# Mutating a nanobody against an Aquificaceae HPt domain

A methionine on one of the target's helices is the most distinctive residue of this site: a flexible, greasy side chain that the starting nanobody's CDR3 loop gathers around. The target is an HPt domain-containing protein from Aquificaceae, and the sequence used may be just one domain of it.

Target sequence: MFSKEFEMGVGLIKRFRDTLEEIARAGSPEEAKPLIEQIKHPVFGAMAQIKVGQGPLKEEILEALAVVVSQFRELTDFAALKEAIPQVINLVEQSEKLAKEGAEQKG

Starting nanobody: QVQLVESGGGLVRTGGSLRLSCAASGSDASGALAKWYRQAPGLQREWIATITIRGKTTYASSVEGRFTGSRENEETVYLYLNNLEPEDTAVYYCEVFPIRSLLFYWGQGTQVTVSS

The two are predicted to dock like this:
């Protein structure tokens, strides 16, 4: 089950999924930086909403997001950012699957 | 609500070693991503190491092989500085990002001075 805040935070990650993936595919930090600037505030806001919310895999999502937000704030380890972005996306998708399964089968 | 204390700096000779520590305290301090930076006079701040919440470490190429980061526990990380050279002279800063607060905290820094 998603709390309202968790749903909002996950929704923001999904809303910016395409830009996140474009950052992960960028050929250099210089290519990535303008894309990061476009979305860093909503991504940090998503993390804040997930932190105060409740939902499956909350801690795992926050741990992967900590890497993303840290690199968005100051990009020093682009390889770590490229690795963390798909982790966040995959964890968010898995969280949604777990919430659906809980609502239908474990009731 | 997080207080951050850096310590362990000092004066050492070329080839010497130091251990820096970064201890976070407060109600939201545990579970923090930590980064080490340094800044020499007249230069831009330089990232040197990251220690994830799970204890994985990464390093800038300038210090790789000489510096080692470690996580003691949820609140404390170390940076071991080995084979120090005069170019390592700087103020060393710890930044923490606790997932419980989502704020970035910095210490006041600890001076490392390497003499020839």
């Amino acid at each position: 089950m998603f709390s309202k805040e968790f749903e909002m935070g996950v929704g923001l990650i999904k809303r910016f999924r395409d830009t996140l993936e474009e950052i992960a595919r960028a050929g250099s930090p210089e290519e990535a930086k303008p894309l990061i600037e476009q979305i860093k505030h909503p991504v940090f806001g998503a993390m804040a909403q997930i932190k105060v919310g409740q939902g499956p895999l909350k801690e795992e999502i926050l741990e992967a997001l900590a890497v993303v937000v840290s690199q968005f704030r100051e990009l020093t380890d682009f390889a770590a950012l490229k690795e963390a972005i798909p982790q966040v996306i995959n964890l968010v998708e898995q969280s949604e699957k777990l919430a659906k399964e809980g609502a239908e089968q474990k009731g | 609500q997080v207080q951050l204390v850096e310590s362990g700096g000092g004066l050492v000779r070329t080839g010497g070693s130091l251990r820096l520590s970064c201890a976070a305290s407060g109600s939201d301090a545990s579970g923090a991503l930590a980064k080490w930076y340094r800044q020499a006079p007249g230069l831009q701040r330089e990232w040197i190491a990251t220690i994830t919440i799970r204890g994985k470490t990464t390093y800038a190429s300038s210090v790789e092989g000489r510096f080692t980061g470690s996580r003691e526990n949820e609140e404390t990380v170390y940076l071991y500085l080995n084979n120090l050279e005069p170019e390592d002279t700087a103020v060393y800063y710890c930044e923490v990002f606790p997932i419980r607060s989502l704020l970035f905290y910095w210490g006041q820094g600890t001076q490392v001075t390497v003499s020839s």

Nothing here was measured; all structures and binding effects are computed predictions. Numbering runs sequentially along each chain, without an antibody scheme. Each design is built on and compared with the incumbent, meaning the best design so far.

## Methionine in place of both Phe97 and Ile99

The first design puts methionine at two CDR3 positions. The binder's Phe97 rests against target Met47, Ala66 and Val69, while its Ile99 touches target Met47 and Leu62. Predicted affinity decreases sharply. The model finds no reliable pose, so there are no new contacts to read. Flexible chains may fill this surface poorly, but this pair alone cannot show which mutation matters.

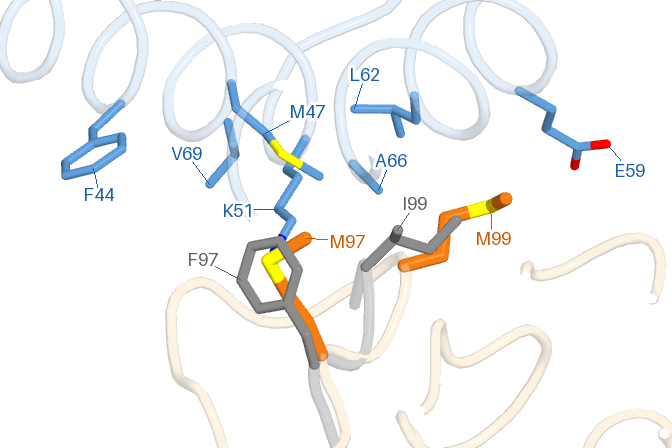
Methionine in place of Phe97 and Ile99, with old side chains gray, new ones orange, and target residues including Met47, Leu62, Ala66 and Val69 blue. These views use one predicted model apiece and draw its polar contacts as dashes; the discussion ignores those that don't recur across predictions.

## Phenylalanine in place of Arg54

In the binder's CDR2, Arg54 lies against target Glu63 and forms a salt bridge with it. With phenylalanine there, the design ranks far worse and cannot be placed with confidence. A neutral ring cannot pair with a carboxylate, so the lost charge is a likely cause.

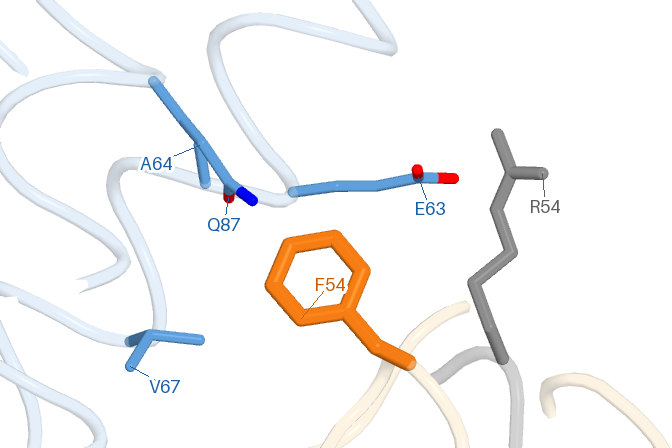
Phenylalanine in place of Arg54, near target Glu63, Ala64 and Val67.

## Histidine in place of Lys35

Lys35 of CDR1 donates a hydrogen bond to target Ser70. Histidine makes the nanobody much less likely to bind, by the model. No dependable complex emerges, but histidine is shorter and usually neutral, and it may simply fail to reach the serine.

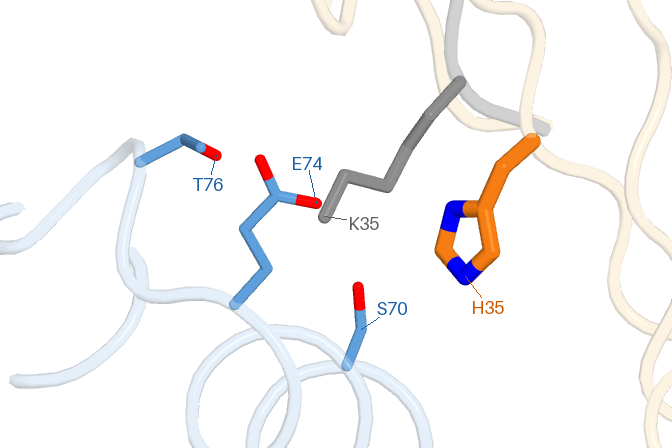
Histidine in place of Lys35, with target Ser70, Glu74 and Thr76.

## Valine in place of Ile53, arginine in place of Ile99

This design trims the binder's Ile53, which touches target Glu63, to valine. It also puts arginine in place of Ile99, beside target Met47 and Leu62. It ranks far below the incumbent, and its pose is uncertain. A charge on that nonpolar patch could be costly, although the smaller valine may contribute too.

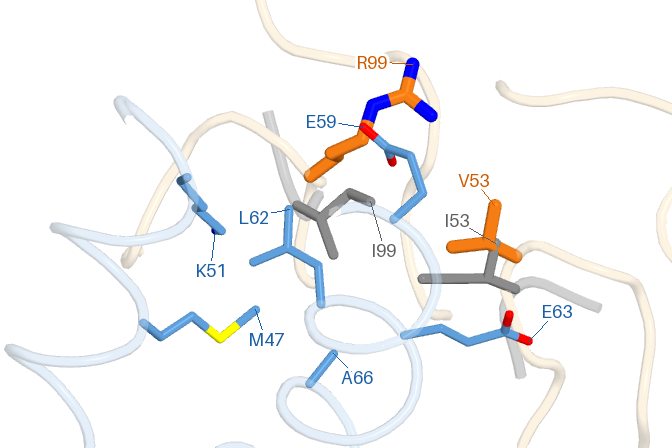
Valine in place of Ile53 and arginine in place of Ile99, with target Met47, Leu62 and Glu63.

## Isoleucine in place of Phe97, glutamate in place of Arg100

Isoleucine replaces the binder's ring over target Met47, Ala66 and Val69, and glutamate replaces CDR3's Arg100, which has a backbone hydrogen bond with target Lys51. The result is a large decrease in predicted affinity, with no trustworthy structure. Losing the ring is a plausible cause, but its effect is mixed with that of the charge reversal.

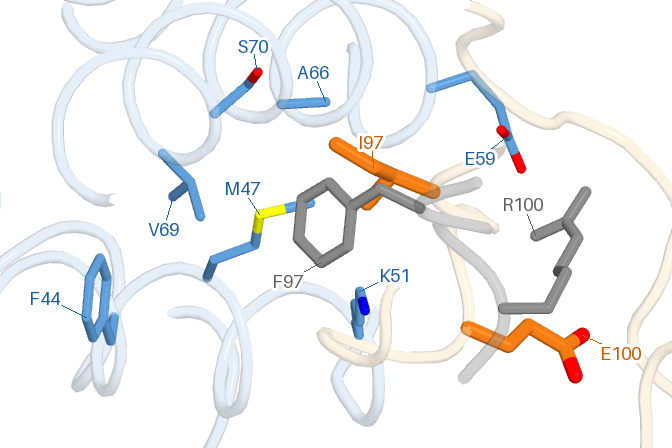
Isoleucine in place of Phe97 and glutamate in place of Arg100, with target Met47, Lys51, Ala66 and Val69.

## Leucine in place of Phe97

Here the binder's Phe97 changes alone, offering leucine to target Met47, Ala66 and Val69. The design ranks far worse, and the model cannot settle on a binding mode. Since leucine is also hydrophobic, the patch probably needs the reach or flat face of the ring.

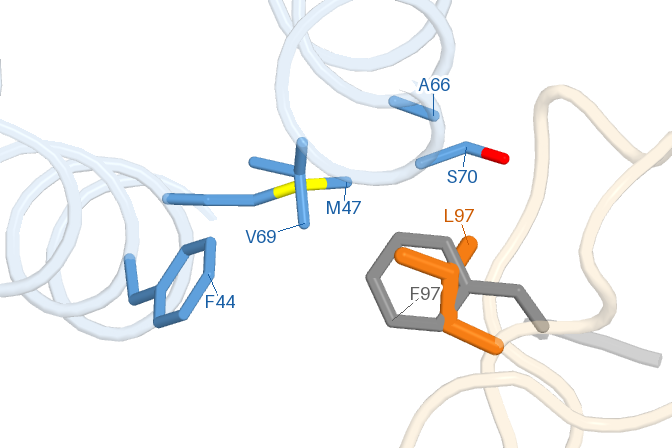
Leucine in place of Phe97, with target Phe44, Met47, Ala66 and Val69.

## Tyrosine in place of Leu33

Leu33 in CDR1 sits against the small target residue Ala66. With tyrosine substituted, modelled binding becomes much less likely and no convincing pose remains. There may be too little room against the helix for a long, rigid side chain with a polar tip.

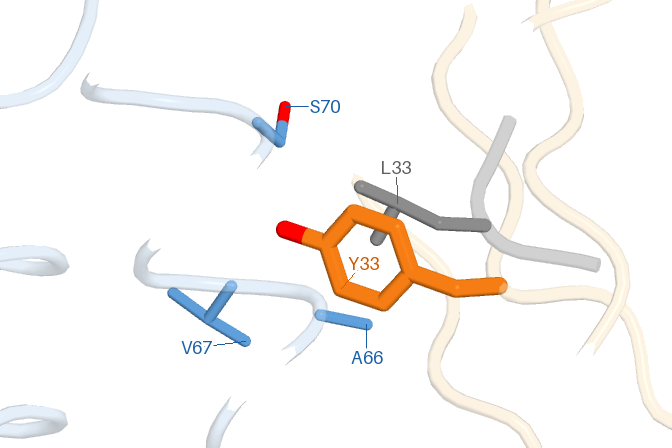
Tyrosine in place of Leu33, beside target Ala66, Val67 and Ser70.

## Tyrosine in place of Thr58

CDR2's Thr58 hydrogen bonds to target Asp77. Tyrosine at this position decreases predicted affinity steeply and leaves the docking unresolved. Both residues carry a hydroxyl, but tyrosine holds it much farther from the backbone, probably too far to make the same bond.

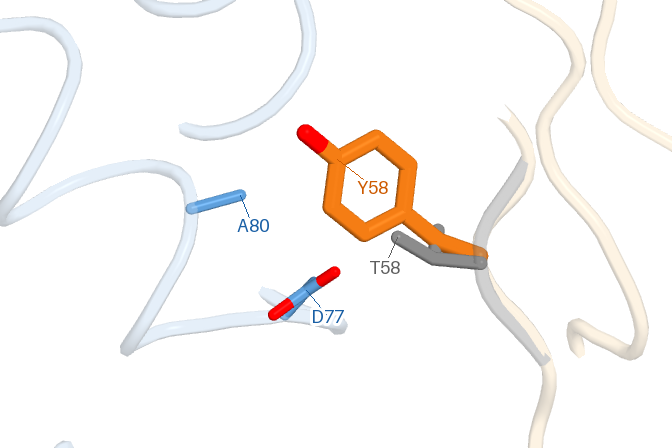
Tyrosine in place of Thr58, overlaid on the earlier design's pose, with target Asp77 and Ala80.

## Methionine in place of Ile99

Methionine now replaces only the binder's Ile99, the neighbor of target Met47 and Leu62. This ranks far worse, again without a reliable pose. The mutation is therefore damaging even with Phe97 intact, perhaps because branched isoleucine helps hold the loop's shape. The starting nanobody is still the incumbent.

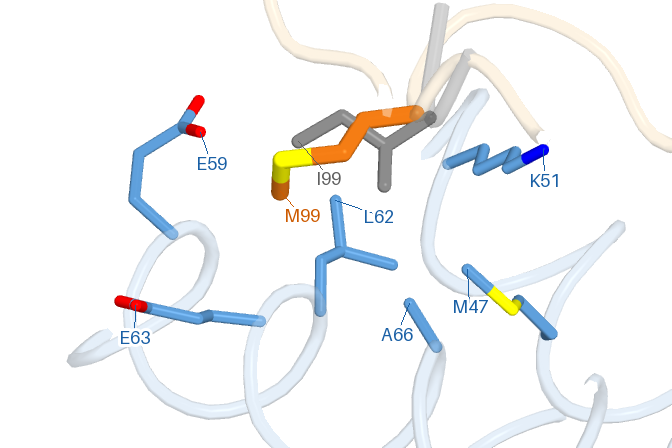
Methionine in place of Ile99, with target Met47, Lys51, Leu62 and Glu63.

## Lysine in place of Gly31

Gly31 in CDR1 has no side chain and no consistent contact with the target. With lysine there, predicted affinity increases greatly. The new side chain lies along target Glu59 and forms salt bridges with Glu59 and Glu63. The likely benefit is a positive charge reaching an acidic patch from a previously unused position. This design becomes the incumbent, and Lys31 carries forward.

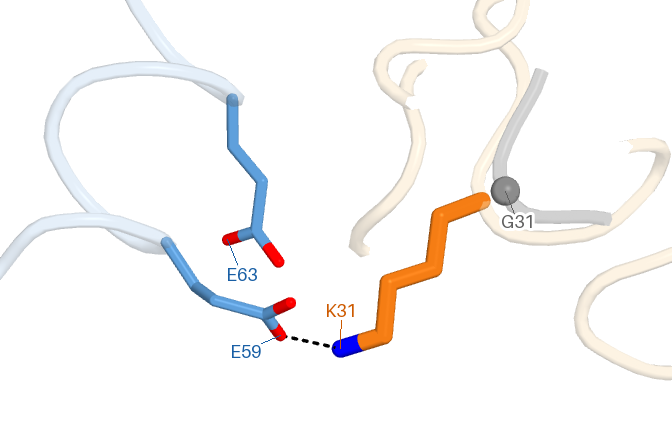
Lysine in place of Gly31, with target Glu59 and Glu63.

## Leucine in place of Thr58

On the Lys31 incumbent, leucine replaces Thr58, the hydrogen bond partner of target Asp77. By the model, this design is far less likely to bind, and its placement is unclear. Leucine has no hydroxyl to offer. Taken with the tyrosine result, this suggests that the position needs a small polar residue.

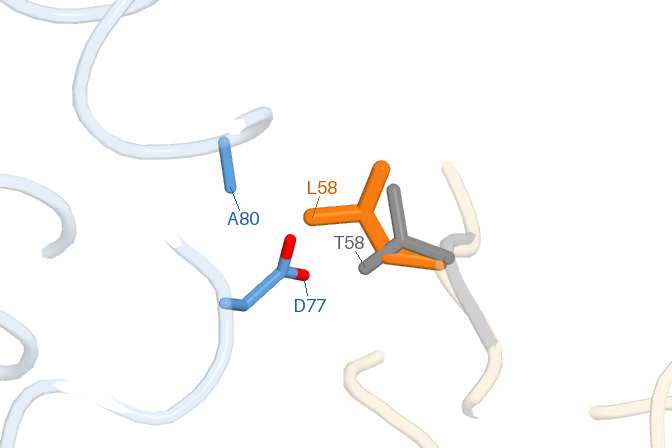
Leucine in place of Thr58, overlaid on the earlier design's pose, with target Asp77 and Ala80.

## Methionine in place of Leu102

CDR3's Leu102 contacts target Met47, Ala48 and Lys51. The methionine version ranks better. Met102 keeps those neighbors and also reaches target Phe44, while the backbone hydrogen bond between binder Arg100 and target Lys51, seen in the starting design, is regained. A longer, unbranched chain seems to extend farther over the nonpolar surface. The incumbent now carries Lys31 and Met102.

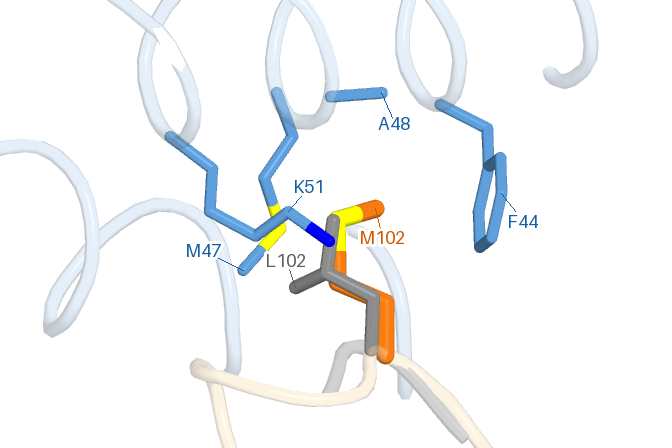
Methionine in place of Leu102, with target Phe44, Met47, Ala48 and Lys51.

## Phenylalanine in place of Arg54, with Lys31 and Met102

The binder's Arg54 still lies against target Glu63 and pairs with its charge when phenylalanine is tried in this background. Predicted affinity decreases. This time there is a pose to inspect: the ring touches Glu63, but the salt bridge is gone. That supports the inference that contact alone cannot replace the charge, and Arg54 stays.

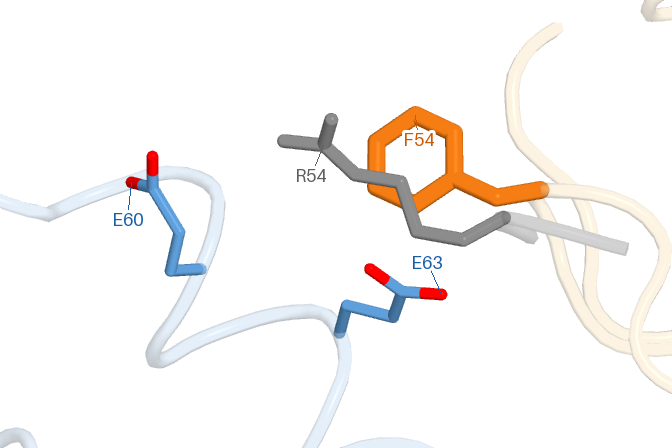
Phenylalanine in place of Arg54, with target Glu60 and Glu63.

## Leucine in place of Phe97, with Lys31 and Met102

Leucine again replaces the binder's Phe97, which still covers target Met47, Ala66 and Val69. The design ranks far worse and yields no credible complex. The contacts added elsewhere apparently cannot make up for the missing ring.

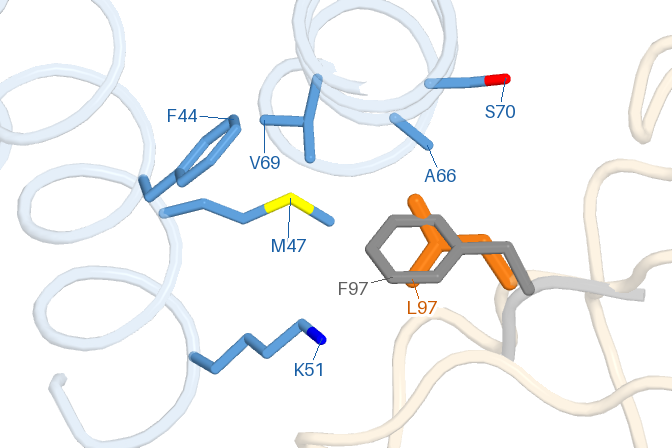
Leucine in place of Phe97, with target Met47, Lys51, Ala66 and Val69.

## Glutamate in place of Arg100, threonine in place of Ser101

Two CDR3 neighbors change together. Arg100, with its backbone hydrogen bond to target Lys51, becomes glutamate, and Ser101, which only grazes that lysine, becomes threonine. The model rates this design more likely to bind.

Glu100 keeps the backbone bond, and Thr101 makes no lasting contact. The binder's Ile99 leaves target Met47 and picks up Lys51 and Glu63. A negative charge may suit the surroundings of Lys51, though no salt bridge appears, or the loop may sit better. Neither mutation can be credited alone, and both join the incumbent.

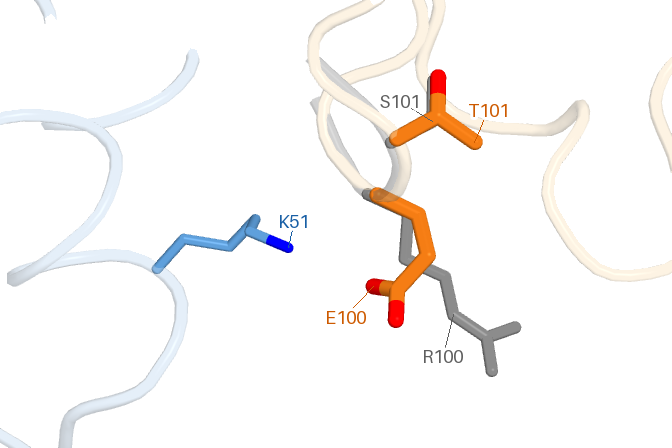
Glutamate in place of Arg100 and threonine in place of Ser101, with target Lys51.

## Tyrosine in place of Phe97

This mutation adds a hydroxyl to the binder's ring over target Met47, Ala66 and Val69. Predicted affinity decreases by a wide margin, so Phe97 stays.

Tyr97 touches the same residues, but other contacts shift. Binder Tyr37 loses its hydrogen bond to target Glu74, and binder Met102 loses target Phe44. Meanwhile, binder Thr50 gains a hydrogen bond to target Asp77, and binder Lys56 meets target Glu83. These exchanges do not clearly explain so large a drop; possibly the hydroxyl is hard to bury in a nonpolar spot.

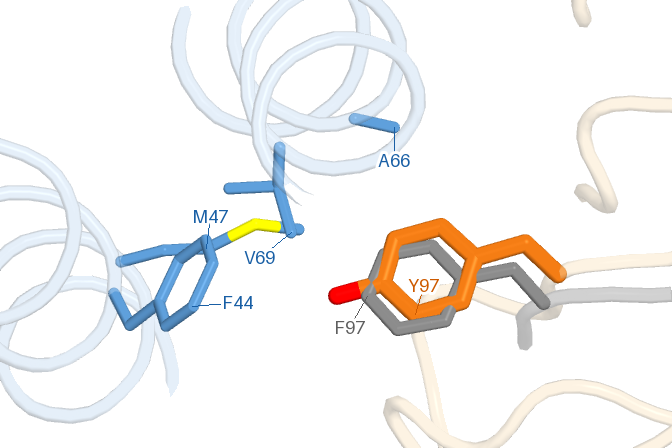
Tyrosine in place of Phe97, with target Phe44, Met47, Ala66 and Val69.

## The resulting nanobody

The best design overall is: QVQLVESGGGLVRTGGSLRLSCAASGSDASKALAKWYRQAPGLQREWIATITIRGKTTYASSVEGRFTGSRENEETVYLYLNNLEPEDTAVYYCEVFPIETMLFYWGQGTQVTVSS

It has lysine in place of Gly31, glutamate in place of Arg100, threonine in place of Ser101 and methionine in place of Leu102. It ranks far better than the start, and its interface is predicted with confidence.

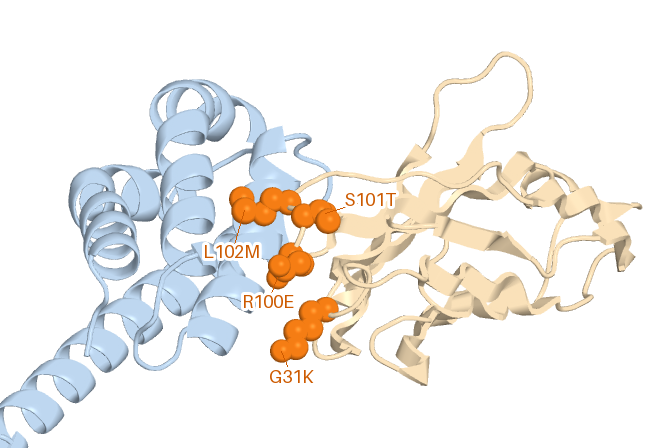
The whole final complex, with the target pale blue, the binder pale orange and the mutated side chains as orange spheres.

## What this target wants from a binder

The predictions favor closely fitted hydrophobic side chains on and around target Met47. Binder position 97 prefers phenylalanine, with both leucine and tyrosine ranking far worse. Position 99 prefers isoleucine to methionine, whereas position 102 does better with methionine, which reaches target Phe44. Between them, Glu100 and Thr101 are favored as a pair.

At the target's acidic patch, the predictions favor positive charge. In the final model, binder Lys31 pairs with target Glu59, and binder Arg54 with target Glu60 and Glu63. They also favor keeping binder Lys35 for target Ser70, and the short hydroxyl side chain of binder Thr58 for target Asp77. The binder's Tyr37, Trp47, Lys56, Glu95 and Phe104 contact the target too, but their importance is untested.

By the model, the things to avoid are altering the ring at 97, trading the charge at 54 for a neutral ring, histidine at 35, and bulkier residues at 33 or 58. Even substitutions that look conservative can carry a large predicted cost on this surface.